# Nanobody substitutions against a YafQ family toxin

A lone histidine stands out in the site studied here, on a strand that lies beside a helical surface of charged and aliphatic side chains. The target is a YafQ family toxin from a type II toxin-antitoxin system, and the binder is a 122-residue nanobody.

Target sequence: MTYTVHTTSKFERDIKRCKKRHLDINLLLETVEILKNTGSLPSQYHPHKLSGKYAGLWECHIQGDWLLIWSQDDTELILLFTDIGTHSDLF

Starting nanobody: QVQLVETGGGLVQPGGSLRLSCTASGYTFGNYAMNWVRQAPGKGLEWLSGISRDSVLIYYVDSVKGRFTISRDNAKNTLYLQMNSLQPDDTAVYFCARSPSFSTSIRDLDYWGQGTQVTVSS

Folding the sequences together gives this model.
Amino acid sequence: MTYTVHTTSKFERDIKRCKKRHLDINLLLETVEILKNTGSLPSQYHPHKLSGKYAGLWECHIQGDWLLIWSQDDTELILLFTDIGTHSDLF
Amino acid sequence: QVQLVETGGGLVQPGGSLRLSCTASGYTFGNYAMNWVRQAPGKGLEWLSGISRDSVLIYYVDSVKGRFTISRDNAKNTLYLQMNSLQPDDTAVYFCARSPSFSTSIRDLDYWGQGTQVTVSS
């Protein structure tokens, strides 16, 4: 199954900041491709649901301290990427 | 008023190439994702490719991946589609379209150009 991929304006601004701070964009693209095609991530990404401020959203680790946050609708096959950054950027 | 104008369509032989351009006006081009969509004769709309505002996210449907290249020049308010190895089933009207954020879904496209005809025939 293949998900549609969507971003928010916040996510696109976050990407700009991450590029300046040397996030390897190719690792982000690889992570998104896996999610798009399967709706899940291998365990080394440590995917999990968040609570509190981000309740109902998913989080994973792309590279070191870099985190990716998204919502996922498995009925409509929609991925919405909302946030990317280090732990201190997001929390 | 938002305006998108496609140019560069035409008649080409199989195996040929064309480069489409889409010039945007009436909004801040660099704040929006841009997309290419086509409609073959007697068929529905097919989303082909999209590009985020800073070109970081780029996606293609499988049928054009490797043959088509989307790009943008935000300084010139212009979106491009380089089409190589064209075949008769690429014959369609090609539209550029804007979306508020990057999306691979045709439902998120808010403004459309009027389209440019591409015909691949011997």

Every structure here is predicted, and every effect on binding is computed from those structures rather than measured. Numbering runs sequentially along each chain and follows no antibody scheme. Substitutions are always in the binder, and each mutant is built on the best design so far.

## Ser101 to Arg and Ser103 to His

The mutant with Ser101 to Arg and Ser103 to His is predicted to be a far worse binder than the starting design. In the original CDR3, Ser101 hydrogen-bonds to the backbone of target Thr7 and rests against Thr8, while Ser103 hydrogen-bonds to target His6. The mutant cannot be placed reliably on the target. Crowding is plausible, but neither substitution can be singled out, and both are dropped.

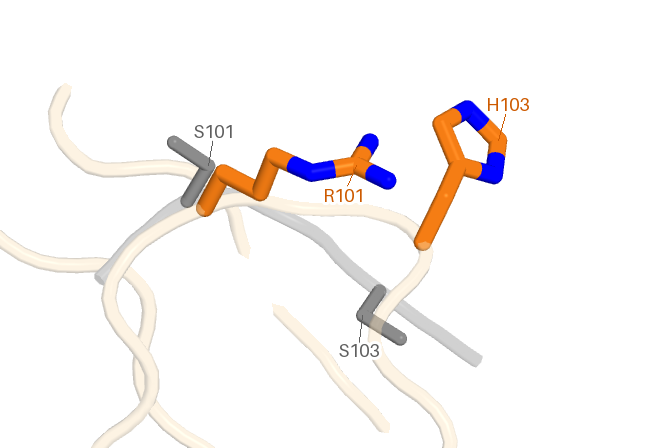
Ser101 to Arg and Ser103 to His, with the old binder laid onto the new pose: old side chains are gray, new ones orange, and target residues, blue in close-ups, are too distant to draw. Here and below, any dashes link polar atoms that lie close in one sampled model; some don't hold up in repeat predictions, and the text doesn't count them.

## Tyr59 to Phe

With Tyr59 changed to Phe, the nanobody is predicted to bind more readily. In CDR2, Tyr59 lies against target Lys36; Phe keeps that contact and also reaches target Leu29 and Val32. Losing the hydroxyl probably lets the ring settle onto this hydrophobic patch. Elsewhere, binder Lys65 gains a salt bridge to target Glu33, and Ser101 loses its packing against target Thr8. Phe59 is carried forward.

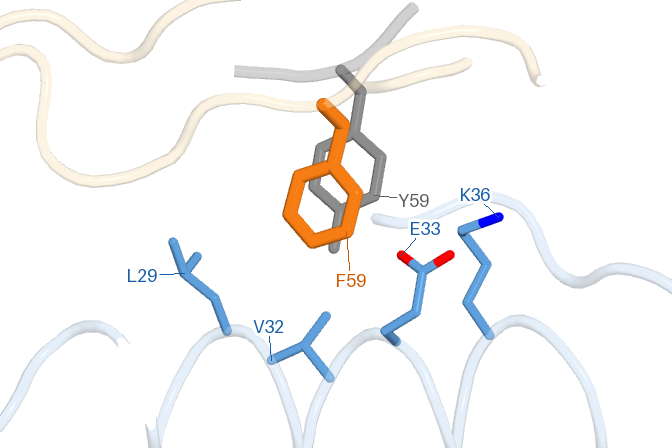
Tyr59 to Phe, with target Leu29, Val32, Glu33 and Lys36.

## Ser101 to His

Ser101 to His yields a binder expected to grip about as firmly as the best design so far. Ser101 now only grazes the target, whereas His packs against target Ser9 and hydrogen-bonds to it. Binder Phe59 also picks up target Glu33. The added contacts bring no evident benefit, so Ser101 stays.

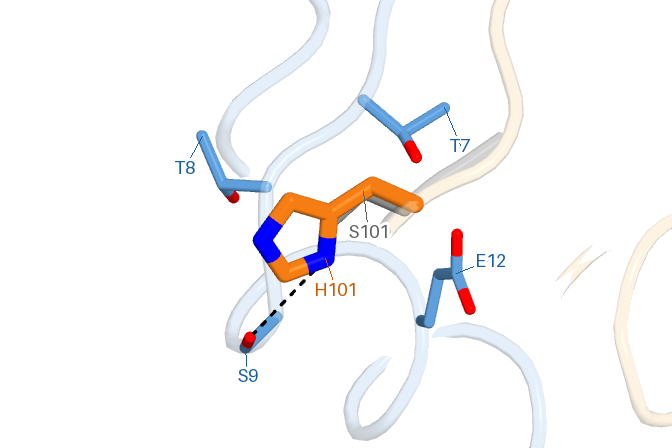
Ser101 to His, with target Thr7, Thr8, Ser9 and Glu12.

## Thr104 to Val

It would seem that Thr104 to Val leaves predicted affinity far lower. Thr104 in CDR3 pairs backbone to backbone with target Val5, and its hydroxyl also bonds to that residue's backbone. Valine has nearly the same shape without the hydroxyl, and no convincing complex emerges. This suggests that the side-chain hydrogen bond anchors the loop. Thr104 is retained.

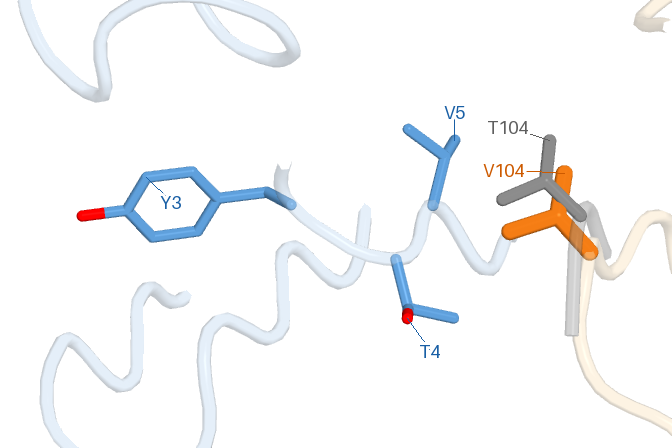
Thr104 to Val, with target Tyr3, Thr4 and Val5.

## Val56 to Leu and Ser101 to Glu

In the model, the mutant with Val56 to Leu and Ser101 to Glu seems to bind more strongly than the best design so far. In CDR2, Val56 touches target Ile15 and Ile25, while Leu touches Ile15 and Lys19. Glu101 replaces a glancing contact with hydrogen bonds to both the side chain and backbone of target Ser9, despite approaching the like charge of target Glu12. Either substitution could account for the gain, and both are carried forward.

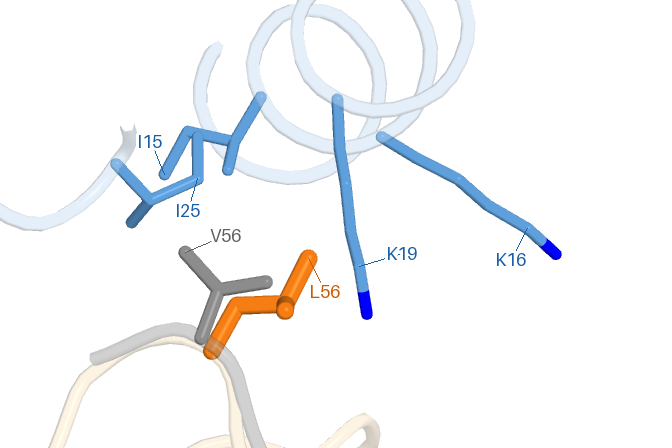
Val56 to Leu, with target Ile15, Lys16, Lys19 and Ile25.

## Arg53 to Lys

The Arg53 to Lys mutant is computed to be about as good a binder as the best design so far. Arg53 in CDR2 forms a salt bridge with target Glu12, which Lys scarcely reaches. The bridge may contribute little, or a nearby positive charge may be enough. Arg53 stays.

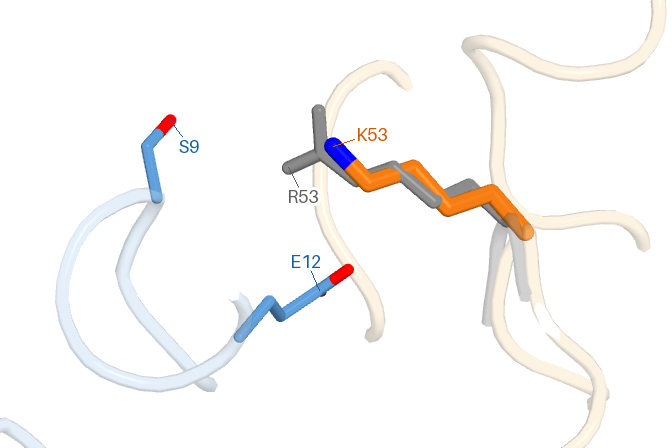
Arg53 to Lys, with target Ser9 and Glu12.

## Glu101 to Phe

With Glu101 changed to Phe, the nanobody is predicted to bind far less readily. The hydrogen bonds to target Ser9 disappear and the ring merely brushes target Thr7, although binder Leu56 gains contact with target Lys16. Serine manages here with little contact, so lost bonds may not be the whole cause: a bulky nonpolar ring probably suits this polar spot poorly. Glu101 is retained.

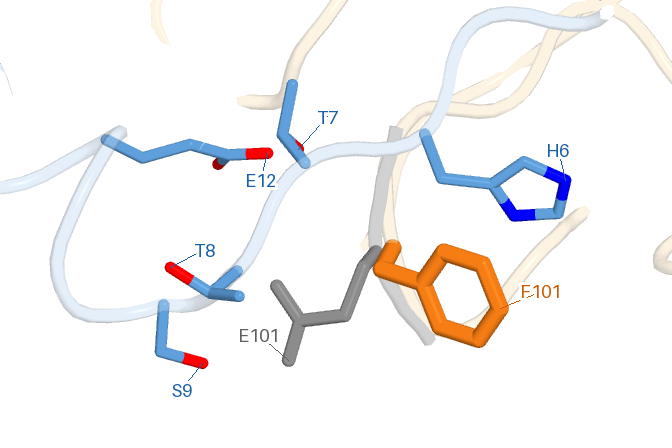
Glu101 to Phe, with target His6, Thr7, Thr8, Ser9 and Glu12.

## Thr104 to Leu

Thr104 to Leu yields a binder expected to grip far less firmly than the best design so far. Threonine both hydrogen-bonds to target Val5 and packs against it; with leucine, the binder's position becomes uncertain. Like valine, leucine cannot make the hydroxyl's bond, and extra hydrophobic bulk appears to be no replacement. The substitution is dropped.

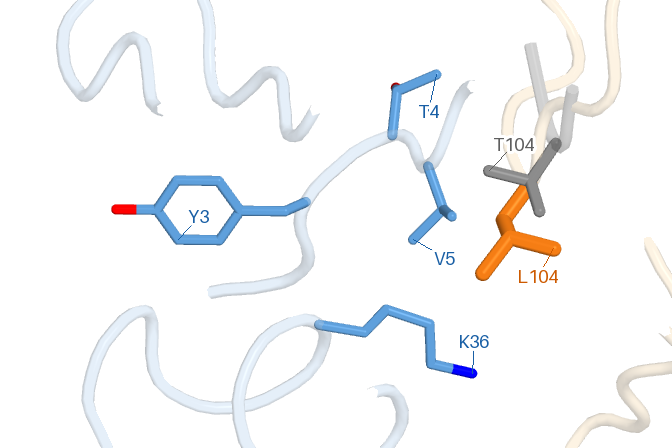
Thr104 to Leu, with target Tyr3, Thr4, Val5 and Lys36.

## Leu57 to Thr

It would seem that Leu57 to Thr leaves computed affinity much lower. Leu57 in CDR2 sits against Ile15 on a target helix, and the mutant has no dependable docked arrangement. The shorter, more polar threonine probably covers that aliphatic side chain poorly. Leu57 stays.

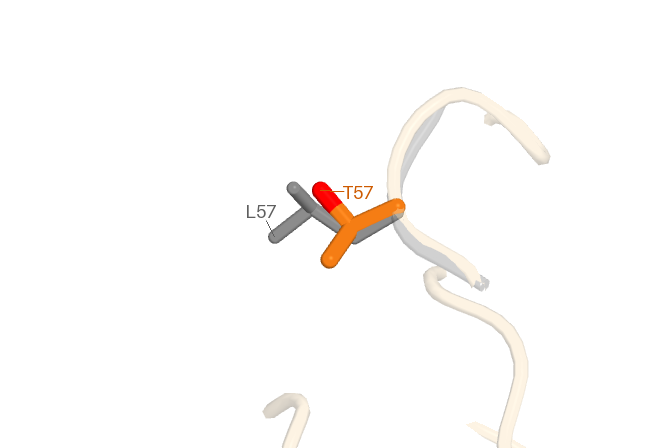
Leu57 to Thr, with the old binder laid onto the new pose and no target residue near enough to draw.

## Phe59 to Trp

The Phe59 to Trp mutant seems, as modelled, to bind far less strongly than the best design so far. Trp keeps the contacts with target Leu29, Val32 and Lys36 and adds Glu33, so the contacts alone do not explain the drop. The larger indole may fit the patch awkwardly. Phe59 is retained.

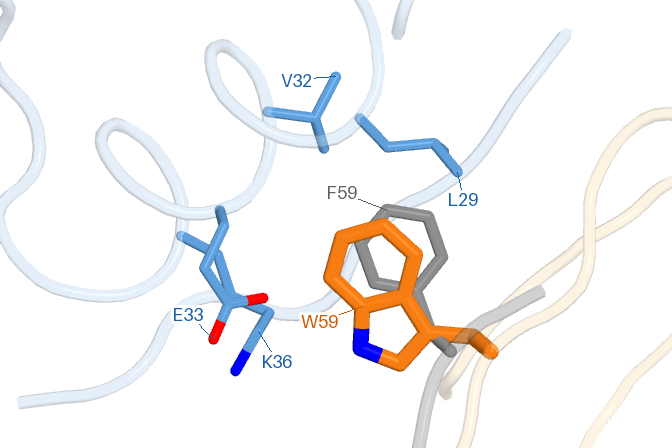
Phe59 to Trp, with target Leu29, Val32, Glu33 and Lys36.

## Arg53 to Glu and Asp108 to Phe

The mutant with Arg53 to Glu and Asp108 to Phe is predicted to be a worse binder than the best design so far. Glu53 finds a salt bridge with target Lys16, but puts a negative charge beside target Glu12, arginine's former partner. In CDR3, Phe108 gives up aspartate's hydrogen bond to target His6 and makes no lasting contact.

Binder Asp54 and Ser103 gain packing against target Lys16 and His6 respectively, while binder Phe102 loses its packing against target Thr7. Repulsion, the lost bond or both could be responsible. Neither substitution is kept.

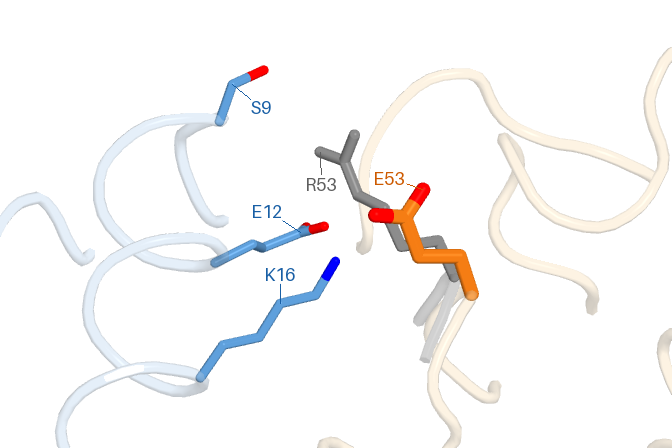
Arg53 to Glu, with target Ser9, Glu12 and Lys16.

## Leu56 to Val and Ser105 to Asn

Carrying Leu56 to Val and Ser105 to Asn, the nanobody is expected to bind less readily. Val56 keeps target Ile15 and Lys19 and adds Ile25, while Asn105 lies against target Thr4 just as serine does. Binder Glu101 and Ser103 also gain packing, against target Thr8 and His6. These contacts offer no clear reason for the decline, which cannot be assigned to either substitution. Both are dropped.

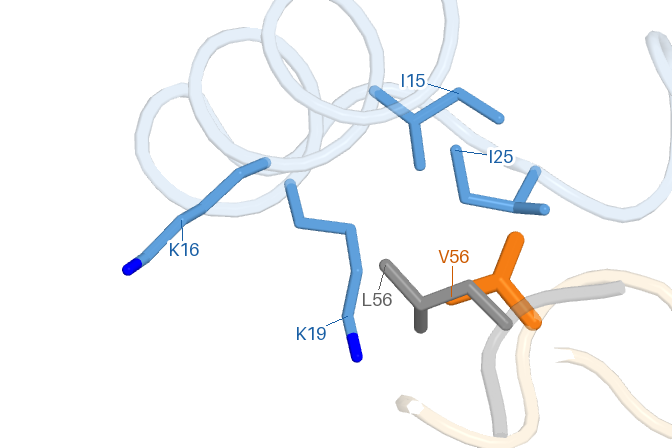
Leu56 to Val, with target Ile15, Lys16, Lys19 and Ile25.

## Ser103 to Leu

Ser103 to Leu yields a binder predicted to grip less firmly than the best design so far. Leucine touches target His6 but cannot hydrogen-bond to it as serine does, and binder Asp108 loses its own bond to His6. Binder Phe59 gains contact with target Glu33, apparently without compensating. The histidine seems to prefer polar partners, and Ser103 stays.

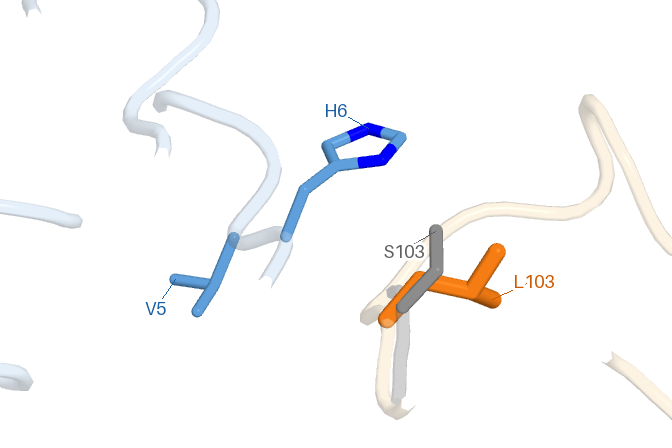
Ser103 to Leu, with target Val5 and His6.

## Leu57 to Tyr

It would seem that Leu57 to Tyr leaves modelled affinity far lower. Where leucine rests on target Ile15, tyrosine gives no trustworthy complex to inspect. With both a smaller polar residue and a larger aromatic one faring badly, the position probably needs an aliphatic side chain of about leucine's size. Leu57 is retained.

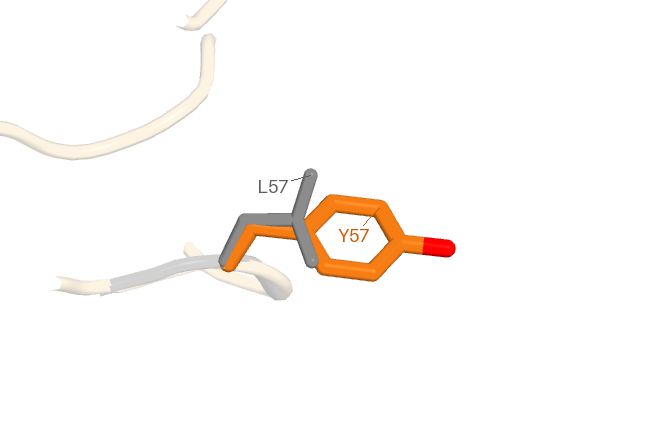
Leu57 to Tyr, with the old binder laid onto the new pose and no target residue within drawing range.

## Glu101 to Leu and Phe102 to Arg

In the prediction, the mutant with Glu101 to Leu and Phe102 to Arg seems to bind far less strongly than the best design so far. Beforehand, Glu101 bonds to target Ser9, and Phe102 packs against target Thr7 while its backbone bonds to Thr7 and Glu12. Afterwards, no well-defined binding mode is found. Either substitution might unsettle CDR3 along the strand, and neither is kept.

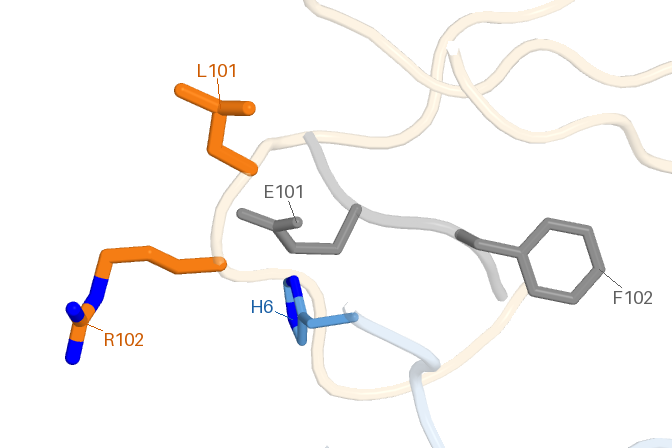
Glu101 to Leu and Phe102 to Arg near target His6, with the old binder laid onto the new pose.

## Ser103 to Asn

The Ser103 to Asn mutant is computed to be a worse binder than the best design so far. Like leucine, asparagine leans on target His6 without making serine's hydrogen bond; binder Glu101 meanwhile gains contact with target Thr8. Polarity alone appears insufficient, perhaps because the bond depends on serine's short reach. Ser103 stays.

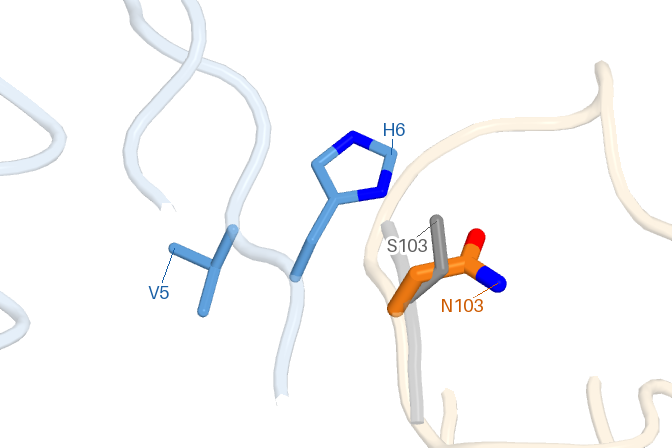
Ser103 to Asn, with target Val5 and His6.

## Ser52 to Gly

With Ser52 changed to Gly, the nanobody is predicted to bind more readily. Either residue makes only marginal contact with target Glu12, and the difference appears next door in CDR2. Binder Arg53 gains a hydrogen bond to target Ser9, packs against target Glu12, and bonds to Glu12 through its own backbone. Glycine may give the loop the room or flexibility to seat Arg53 more closely. Gly52 is carried forward.

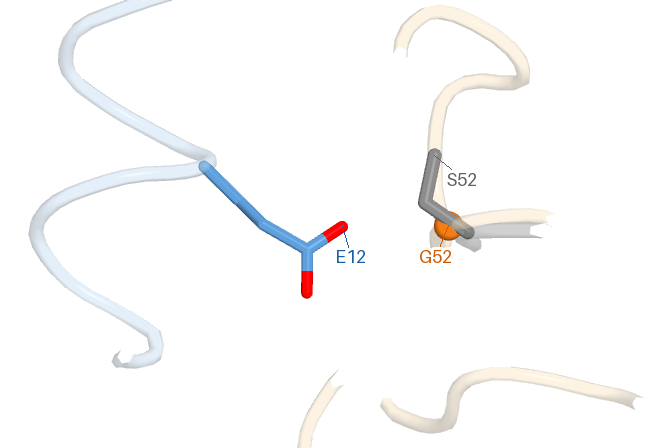
Ser52 to Gly, with target Glu12.

## Arg53 to Lys, alongside Gly52

Arg53 to Lys again yields a binder expected to grip about as firmly as the best design so far. Lys keeps the packing and backbone hydrogen bond with target Glu12, but loses the salt bridge and the bond to target Ser9. Binder Glu101 also loses its packing against target Thr8. The contacts peculiar to arginine thus appear dispensable, though Arg53 stays in the design.

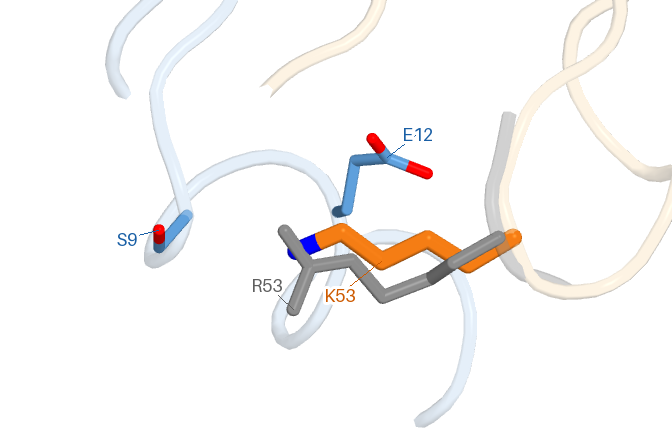
Arg53 to Lys, with target Ser9 and Glu12.

## Phe59 to Ile and Glu101 to His

It would seem that Phe59 to Ile with Glu101 to His leaves predicted affinity about where it was. Ile59 touches target Val5 and Lys36 in place of Leu29 and Val32. His101 leaves target Thr8 and Ser9 to pack against Thr7 and bond to its backbone.

Binder Arg53 loses its salt bridge and approaches the like charge of target Arg13. Target Glu12 also loses contact with binder Leu57 but gains a bond from the backbone of binder Phe102. The substitutions may each be neutral or may offset one another, and neither is kept.

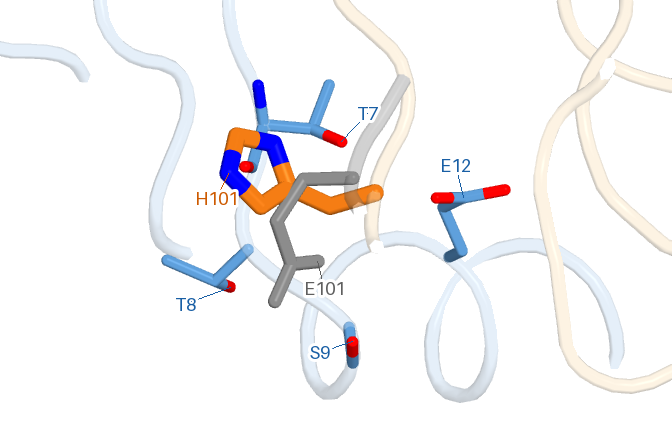
Glu101 to His, with target Thr7, Thr8, Ser9 and Glu12.

## The resulting design

The best design overall carries Ser52 to Gly, Val56 to Leu, Tyr59 to Phe and Ser101 to Glu. It is predicted to bind far better than the starting nanobody, and its interface is modelled with confidence.

Final sequence: QVQLVETGGGLVQPGGSLRLSCTASGYTFGNYAMNWVRQAPGKGLEWLSGIGRDSLLIFYVDSVKGRFTISRDNAKNTLYLQMNSLQPDDTAVYFCARSPEFSTSIRDLDYWGQGTQVTVSS

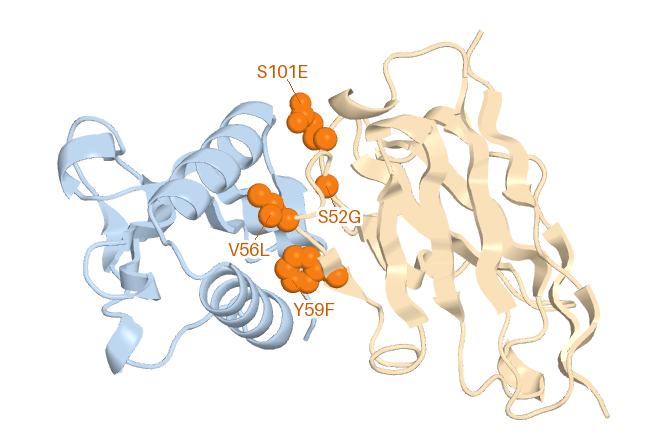
The whole final complex, with the target pale blue, the binder pale orange and the side chains that differ from the start as orange spheres.

## What this target wants from a binder

Along the target strand, the predictions favor precise hydrogen bonding from CDR3. Binder Phe102 and Thr104 pair with the backbone of target Thr7 and Val5, and the Thr104 hydroxyl appears especially important. Binder Ser103 and Asp108 supply polar partners for target His6. At binder position 101, Glu reaches target Ser9, and His also appears acceptable.

On the helices, the predictions favor hydrophobic side chains of moderate size: binder Leu56 and especially Leu57 against target Ile15, and binder Phe59 against target Leu29 and Val32. Near target Glu12, they favor glycine at binder position 52, followed by Arg or Lys. Salt bridges from binder Asp54 and Lys65 to target Lys16 and Glu33 complete the modelled interface, though neither is tested directly.

The predictions argue against nonpolar replacements at binder position 104, longer side chains at 103, Phe at 101, Trp at 59, and Thr or Tyr at 57. Added contacts alone are a poor guide, since several mutants gain them and are still predicted to bind less well.